Target, a DUF6673 family protein from Eubacteriales: MAIIKINEVEFEYNALDAAAVEKTETAMDKVIAEASEIKADKSLKLSQAIRAICGTVFECFNALFGEGTDKKVFGESCDMGKALDAFGQLTNQIKTANAGIEVESIVQKYMPNRQQRRAGKK

Starting nanobody, numbered sequentially along the chain: QVQLVESGGGLVQSGDSLRLSCTASGRSISGFGLGWYRQAPGKRRELVADINPLGHKDYADSVKGRFTISRDNTKDTVYLQMNSLKPEDTAVYYCNAFSLSRLRDYWGKGTQVTVSS

Predicted starting complex, target first:
């Protein structure tokens, strides 16, 4: 269980929980796809692009941590610099939490060694 | 599934500049966080710089103002421009790609950078 902290707001993230990880993967895919489309759309005014980028980040936080999370983290602000910085903090802390996950090492903790198994067979 | 190949390392003198490149194959890197790590002999590997898919950059304090990370998604390449090199920058530099959609890391084999005084 990791604690993610963004702009003085804390969230729990369980890098060993398949549902939590899948939700994160899905939210990240959506941000990446939508941000790419917004950046490529030359028909947008700057203010429209800012609102759209912020919106993708807000939706990501709400999808991961529940409705209203964007208000807790960002207040009434729709500032692309702050939104992208918060997203960067989020992805770095998720990367750090997942870097501690080595499936082989974790599985070895739950499988007794060979000598213990032989002793239990007496 | 993602292979990373670093290039641009070598032997340089203190004060010189050097540009590292890392090219990915197998998948587009547009959805990846990309980074450079380094490891000197007898030291643990440390983050030098990273850049996420939305352009957010982060640097180790020891390299701020001297190093610049950048990415070119059309070439599936991440760069590290290293200016004002110092002997303490001597290390093997590793490219890292972190898939945000899969939450998995990929690592290059590393390239040696040696800075003589």
């Amino acid at each position: 269980m990791a604690i993610i902290k963004i702009n003085e707001v804390e969230f729990e993230y369980n890098a060993l929980d398949a549902a939590a990880v899948e939700k994160t993967e899905t939210a990240m895919d959506k941000v990446i796809a939508e941000a790419s489309e917004i950046k490529a759309d030359k028909s947008l005014k700057l203010s429209q692009a800012i609102r759209a980028i912020c919106g993708t980040v807000f939706e990501c936080f709400n999808a991961l941590f529940g409705e209203g999370t964007d208000k807790k983290v960002f207040g009434e602000s729709c500032d692309m610099g702050k939104a992208l910085d918060a997203f960067g903090q989020l992805t770095n802390q998720i990367k750090t939490a997942n870097a501690g996950i080595e499936v082989e090492s974790i599985v070895q903790k739950y499988m007794p060694n060979r000598q213990q198994r032989r002793a239990g067979k007496k | 599934q993602v292979q990373l190949v670093e290039s641009g390392g070598g032997l340089v003198q203190s004060g010189d500049s050097l540009r590292l490149s890392c090219t990915a194959s197998g998948r587009s890197i547009s959805g990846f966080g990309l980074g450079w790590y380094r490891q000197a002999p007898g030291k643990r590997r440390e983050l030098v710089a990273d850049i996420n898919p939305l352009g957010h950059k982060d640097y180790a304090d020891s390299v701020k103002g001297r190093f610049t990370i950048s990415r070119d998604n059309t070439k599936d390449t991440v760069y590290l421009q290293m200016n004002s090199l110092k002997p303490e920058d001597t290390a093997v530099y590793y490219c890292n790609a972190f898939s945000l959609s899969r939450l998995r890391d990929y690592w290059g084999k590393g390239t040696q950078v040696t800075v003589s005084s």

Every structure and every effect on binding described here was computed by a model, and none was measured in the laboratory.

## Mutant 1: Ser101Asn + Leu103Ser

This pair of CDR3 swaps was predicted to be severely damaging, so the starting design remained the current lead. In that lead, the binder's Leu103 lay against the target's Thr24, Glu25 and Ile94, while Ser101 only grazed Glu25, Met28 and Asp29. The model found no reliable arrangement for the mutant. Ser is smaller and more polar than Leu, so lost greasy contact at 103 is a likely contributor, although Ser101Asn changed too.

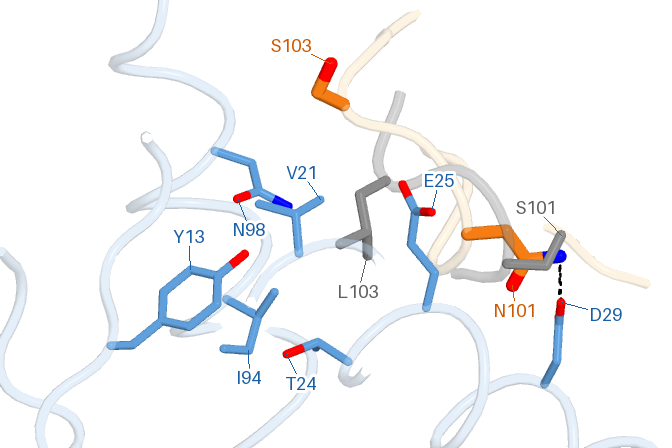
Leu103Ser and Ser101Asn beside target residues including Thr24, Glu25, Asp29 and Ile94, with the old side chains gray, the new ones orange and the target's residues blue. Dashes in these pictures mark polar contacts in a single prediction; a bond that most other predictions lack is treated as absent in the text.

## Mutant 2: Asp58Gly + Asn96Ser + Phe98Gly

Together these swaps were predicted to be severely damaging, and none was kept. Two of them sat in CDR3 facing the target's Lys95: Asn96 hydrogen-bonded to it and Phe98 lay against it. Asp58, in CDR2, made only slight contact with the target's Asn92. No dependable pose came back. Gly has no side chain to replace the Phe ring, which probably hurt, but the three effects cannot be separated.

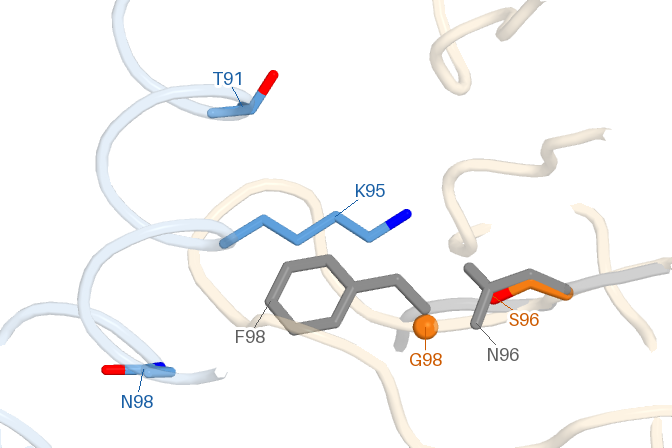
Phe98Gly and Asn96Ser near the target's Thr91, Lys95 and Asn98, with the mutant laid onto the earlier design's pose.

## Mutant 3: Gly33Glu + Asn52Asp + His56Met

The prediction for this mutant was again severely damaging, and the current lead stood. Gly33, in CDR1, had no lasting contact with the target, and Asn52, in CDR2, lightly met Phe87 and Gly88. His56, also in CDR2, both hydrogen-bonded to the target's Asp85 and rested against it. Met could not have supplied that hydrogen bond, but two new acidic residues arrived at the same time. With no trustworthy pose, the loss could not be assigned to any one swap.

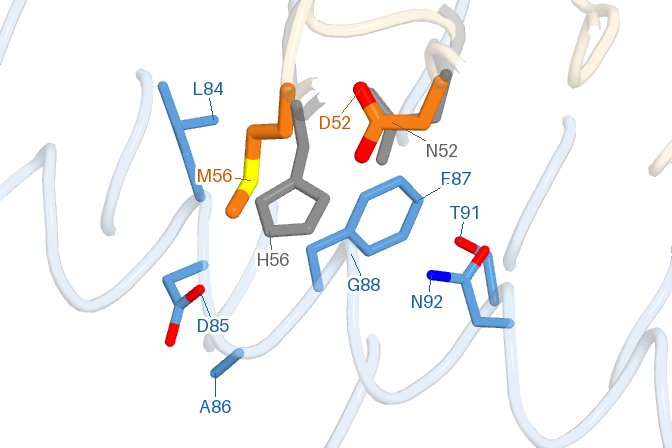
His56Met and Asn52Asp near the target's Asp85, Phe87 and Gly88, with the mutant laid onto the earlier design's pose.

## Mutant 4: Gly31Leu + His56Tyr + Asn96Asp

These three swaps were predicted to be severely damaging, leaving the lead unchanged. Gly31, in CDR1, had merely brushed the target's Ile32; His56 engaged Asp85, and Asn96 hydrogen-bonded to Lys95. The binding pose could not be modelled with confidence. On paper, an acidic Asp96 should have suited the positively charged Lys95, so simple charge matching does not explain this result.

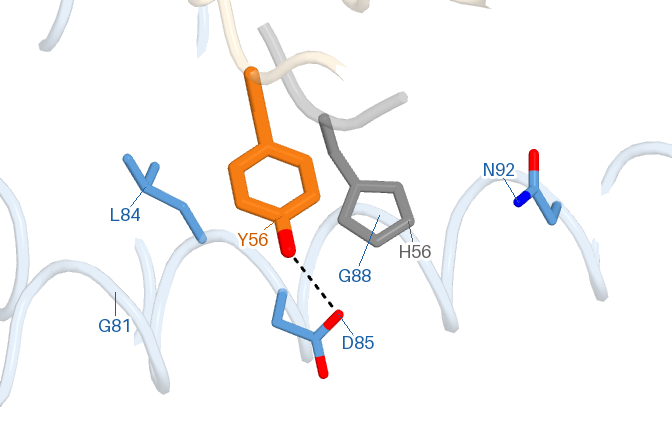
His56Tyr near target residues including Leu84, Asp85, Gly88 and Asn92.

## Mutant 5: His56Met + Lys57Ala + Phe98Tyr

Severely damaging was the prediction here too, and no swap was carried forward. Lys57, in CDR2, had no steady partner on the target, whereas His56 held Asp85 and Phe98 covered part of Lys95. The mutant's pose was too uncertain to read. Tyr98 kept an aromatic ring and added a polar hydroxyl, so keeping aromaticity was not enough to rescue this combination. Which swap did the harm remained open.

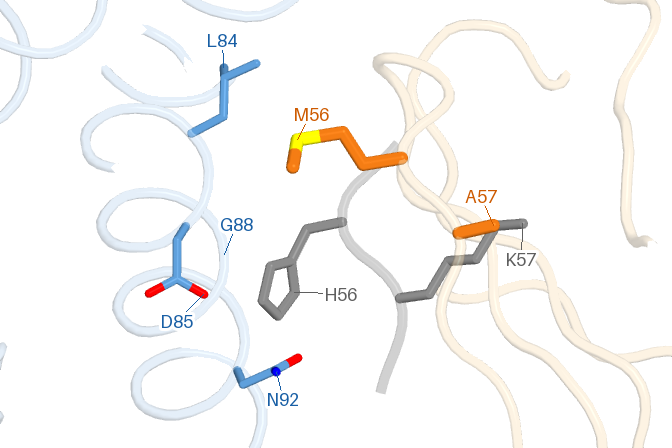
His56Met and Lys57Ala near the target's Leu84, Asp85, Gly88 and Asn92.

## Mutant 6: Gly31Gln + Leu54Gly + Leu100Ile

This mutant was predicted to be severely damaging, so the lead did not change. Leu54, in CDR2, rested on the target's Leu84 and Phe87. Leu100, in CDR3, met Met28, Ile32, Phe87 and Thr91. The model offered no secure pose for the mutant. Leu54Gly stripped away a whole greasy side chain, a plausible source of loss; Leu100Ile changed only the branching of a greasy one, and its share is unknown.

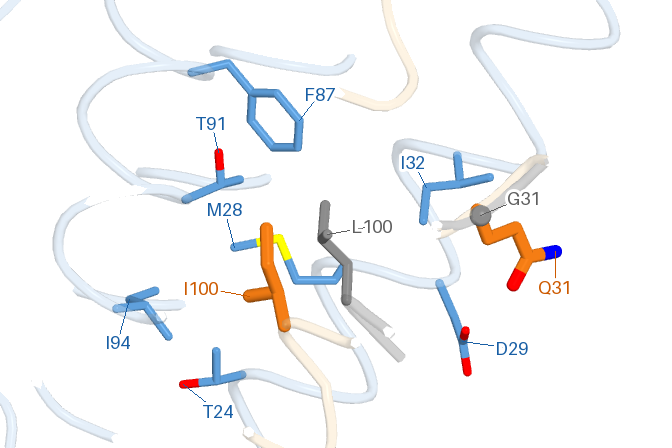
Leu100Ile and Gly31Gln near target residues including Met28, Ile32, Phe87 and Thr91, with the mutant laid onto the earlier design's pose.

## Mutant 7: Ile29Val + Lys57Leu + Asp58Asn

As a set, these swaps were predicted to be clearly advantageous, and all three were carried into a new current lead. Position 29, in CDR1, and position 57 had no steady contact with the target before or after. Residue 58 touched the target's Asn92 only lightly, as Asp and then as Asn. The listed contacts therefore do not explain the gain, and no single swap can claim it.

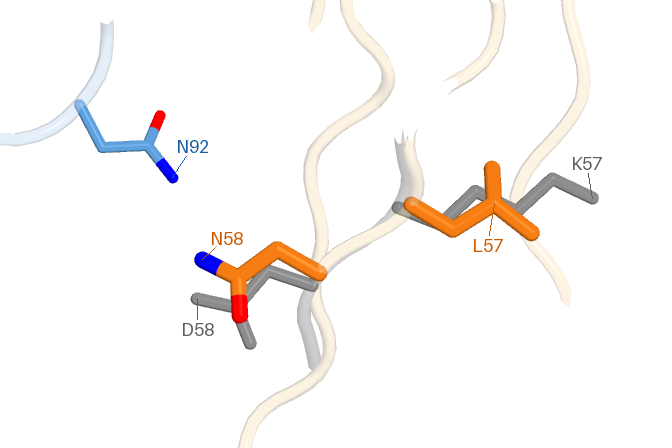
Asp58Asn and Lys57Leu near the target's Asn92.

## Mutant 8: Phe98Ala + Ser101Ala

Measured against the new lead, this pair was predicted to be severely damaging and was dropped. Phe98 lay on the target's Lys95, and Ser101 now sat against Asp29. No solid pose emerged for the mutant. Ala is far smaller than Phe, so lost coverage of Lys95 probably mattered, though the loss of Ser101's hydroxyl may have added to it.

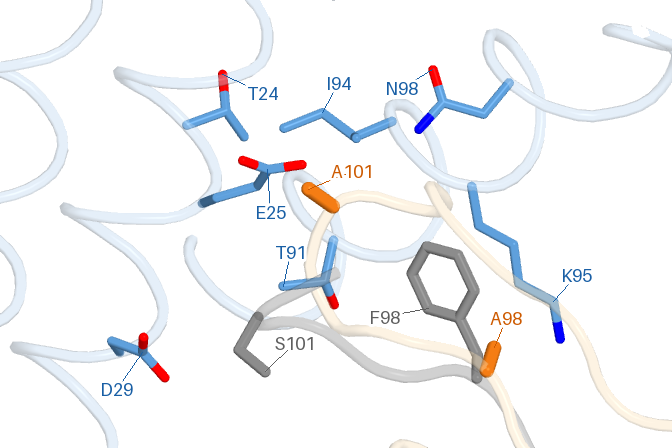
Ser101Ala and Phe98Ala near target residues including Asp29, Ile94, Lys95 and Asn98, with the mutant laid onto the earlier design's pose.

## Mutant 9: Val29Ile + Leu57Lys + Phe98Trp

The prediction was severely damaging, and the lead kept Val29, Leu57 and Phe98. Two of these swaps restored residues from the starting design at positions without steady target contact. The third put a larger aromatic ring where Phe98 met Lys95. The resulting pose was not reliable. Trp98 is the likelier culprit, perhaps through its extra bulk, but the combination does not prove it.

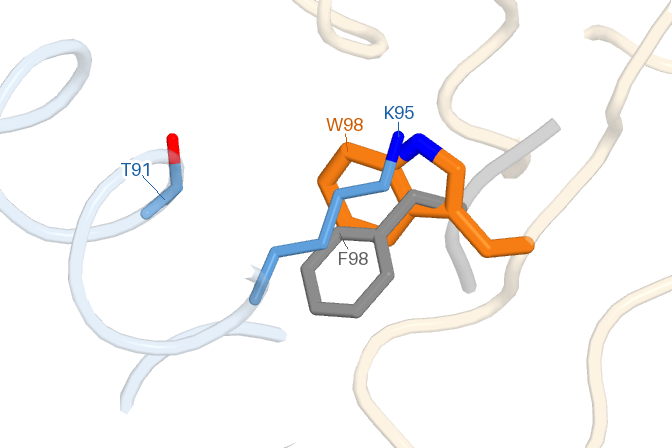
Phe98Trp near the target's Thr91 and Lys95.

## Mutant 10: Pro53Val + His56Asn

These two CDR2 swaps were predicted to be severely damaging, and neither was retained. Pro53 lay on the target's Ile32. His56 hydrogen-bonded to Asp85 and also rested on Gly88. The mutant gave no pose worth interpreting. Asn is polar but smaller than His, so it may have covered this patch less well. Val is still greasy, which makes the effect of Pro53Val harder to guess.

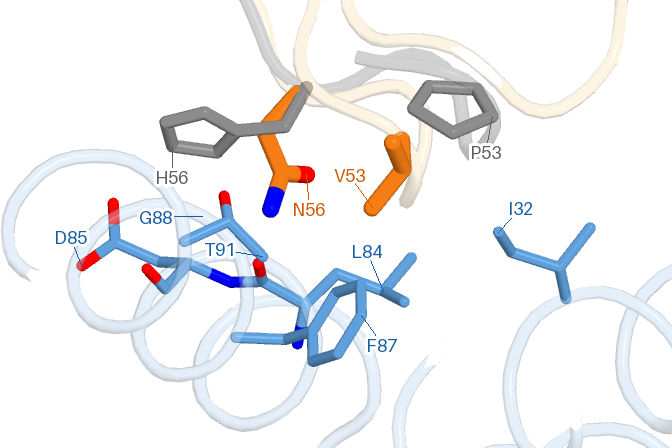
His56Asn and Pro53Val near target residues including Ile32, Asp85 and Gly88, with the mutant laid onto the earlier design's pose.

## Mutant 11: Leu54Tyr + Asn58Asp + Leu103Met

Predicted to be severely damaging, this mutant left the lead in place. Leu54 sat on the target's Leu84 and Phe87, Asn58 grazed Asn92, and Leu103 covered Thr24, Glu25 and Ile94. Again the model could not settle the pose. Tyr54 was bulkier and more polar than Leu, which may have suited this greasy spot poorly. Met103 stayed greasy, so polarity cannot be blamed there.

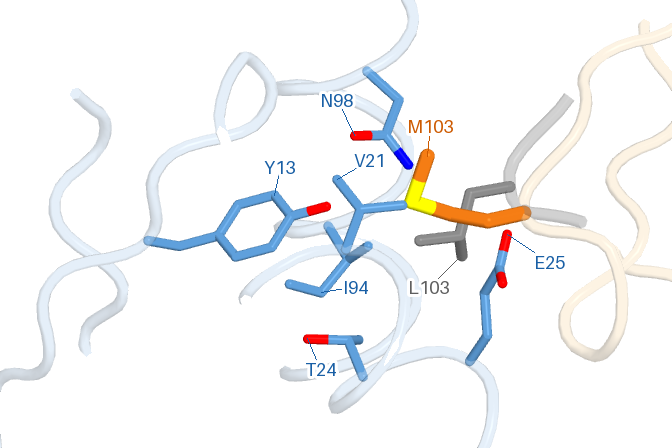
Leu103Met near target residues including Val21, Thr24, Glu25 and Ile94.

## Mutant 12: His56Tyr + Phe98Trp

This double swap was predicted to be severely damaging, and the lead retained both original residues. His56 was the partner of the target's Asp85 and Gly88, while Phe98 covered Lys95. No believable pose was obtained. Both swaps introduced larger aromatic side chains, so excess size is a reasonable suspicion, but the pair cannot show which position suffered more.

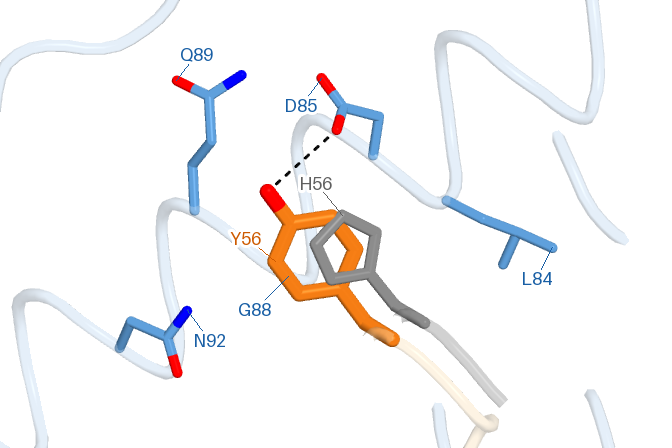
His56Tyr near target residues including Leu84, Asp85 and Gly88.

## Mutant 13: Val29Ile + His56Lys + Asp105Asn

This mutant, too, was predicted to be severely damaging and was set aside, yet its pose could be read. Lys56 exchanged the His hydrogen bond for a salt bridge with the target's Asp85. Asn105, in CDR3, lightly touched Lys95, Asn98 and Ala99, where Asp105 had grazed only Lys95. The backbone of Leu103 also gained a hydrogen bond to Asn98. These contacts look favorable, so they do not explain the loss.

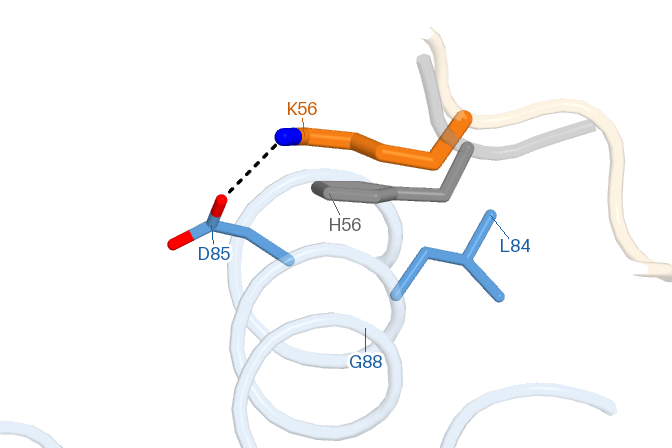
His56Lys near the target's Leu84, Asp85 and Gly88.

## Mutant 14: Gly33Leu + Asp105Thr

The pair was predicted to be clearly advantageous, and both swaps joined the current lead. Leu33 now lay against the target's Lys95, where Gly33 had made no steady contact. Thr105 lost Asp105's light touch on that same residue. Elsewhere, Asn52 gained a hydrogen bond to Thr91, and Phe98 spread onto Ile94 and Asn98. His56 no longer rested on Asp85, and Leu103 left Ile94. Leu33's added greasy surface probably helped, but Asp105Thr was never tested apart from it.

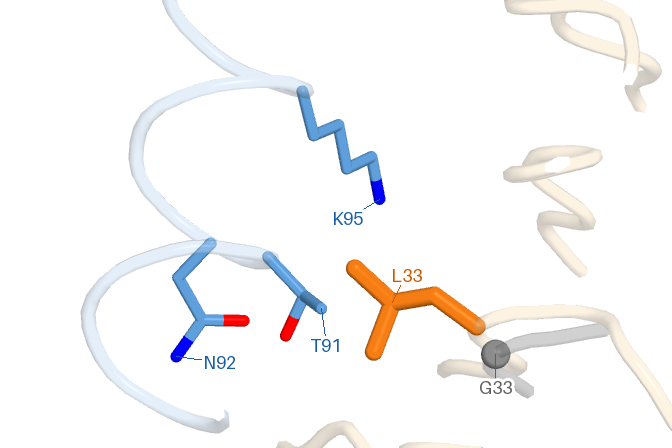
Gly33Leu near the target's Thr91, Asn92 and Lys95.

## Mutant 15: Leu33Arg + His56Lys

Against this newer lead, the two swaps were predicted to be severely damaging, and Leu33 and His56 stayed. Leu33 had rested on the target's Lys95 and His56 on Gly88. The mutant's pose was not dependable. Arg33 would have brought a positive charge toward the positive Lys95, so repulsion is a plausible reason, with Lys56 as a second possible cause.

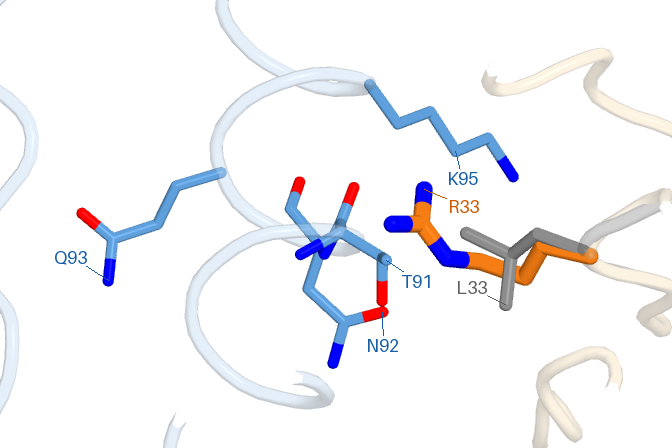
Leu33Arg near the target's Thr91, Asn92, Gln93 and Lys95, with the mutant laid onto the earlier design's pose.

## Mutant 16: Gly31Met + Ser101Pro

This pair was predicted to be tolerated, with no real change, so neither swap was carried forward. Met31 settled on the target's Asp29, Ile32 and Ala33, where Gly31 had barely reached Ile32. Pro101 still lay on Asp29 but gave up Ser101's hydrogen bond to it. The backbone of Leu54 gained a hydrogen bond to Lys39. New greasy contact from Met31 may have offset the lost polar one.

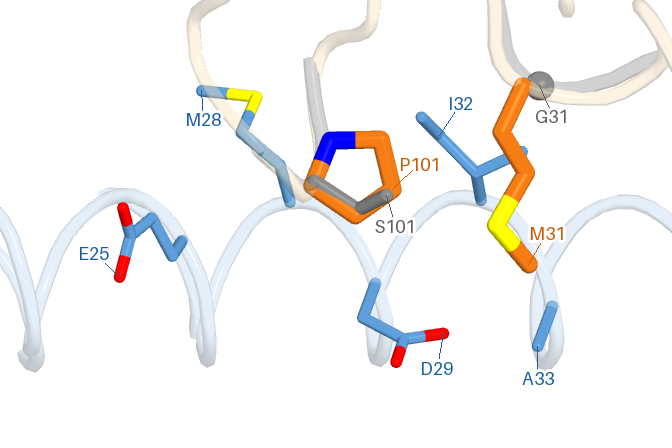
Ser101Pro and Gly31Met near target residues including Met28, Asp29, Ile32 and Ala33.

## Mutant 17: Asn96Tyr + Ser101Tyr

These two CDR3 swaps were predicted to be severely damaging, and the lead was not replaced. Tyr96 kept the hydrogen bond to the target's Lys95 and also lay against it. Tyr101 touched Asp29 without Ser101's hydrogen bond. Asp50 gained a salt bridge with Lys95, Leu54 reached Ile32, and His56 met Asp85 again. Asn52 lost its bond to Thr91, and Leu103 lost Val21. With gains and losses so mixed, the contacts do not account for so large a drop.

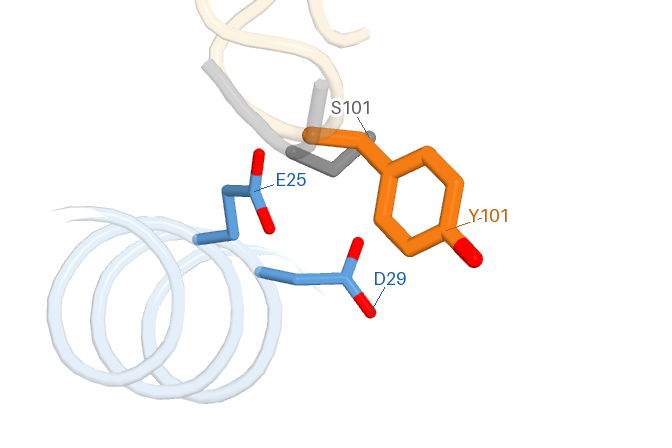
Ser101Tyr near the target's Glu25 and Asp29.

## The final design

The best design was the lead set by Mutant 14. It carried Ile29Val, Gly33Leu, Lys57Leu, Asp58Asn and Asp105Thr, and was predicted to bind far better than the starting nanobody.

Final nanobody: QVQLVESGGGLVQSGDSLRLSCTASGRSVSGFLLGWYRQAPGKRRELVADINPLGHLNYADSVKGRFTISRDNTKDTVYLQMNSLKPEDTAVYYCNAFSLSRLRTYWGKGTQVTVSS

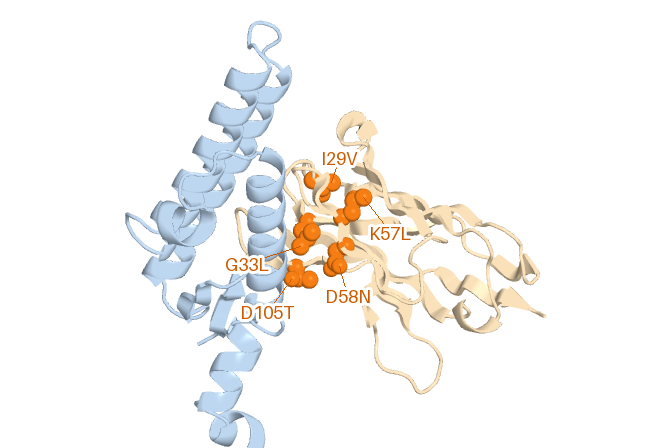
The whole final complex, with the target pale blue, the binder pale orange and the side chains that differ from the start shown as orange spheres.

## What this target wants from a binder

The predictions favored a greasy CDR2 and CDR3 surface with a few polar contacts at its edges. Leu54, Leu100 and Leu103 covered the target's helices, with Pro53 on Ile32. Medium-sized greasy side chains suited these places, and every replacement tried there fell in a losing combination.

Around the target's Lys95, the favored set was Leu33, Phe98, Asn96 and the framework's Tyr37, which was never varied. Phe98 looked particularly demanding: Gly, Ala, Tyr and Trp all appeared only in damaging mutants. At 33, Leu came with a gain, while Glu and Arg came with losses. Asn96 did best unchanged, with Ser, Asp and Tyr all in losing sets.

His56 was also best kept, since Met, Tyr, Asn and Lys never accompanied a gain. Even a salt bridge to Asp85 did not help. Ser101 offered Asp29 a hydrogen bond; Pro was tolerated there alongside Met31, whereas Asn, Ala and Tyr were in damaging mutants. Asn52, bonded to Thr91, is worth preserving, though only Asp was tried.

The predictions favor avoiding added positive charge near Lys95, oversized rings at 54 and 98, and small or polar replacements for the core Leu residues. Because the swaps were always made in groups, these are leanings about positions, not verdicts on single residues.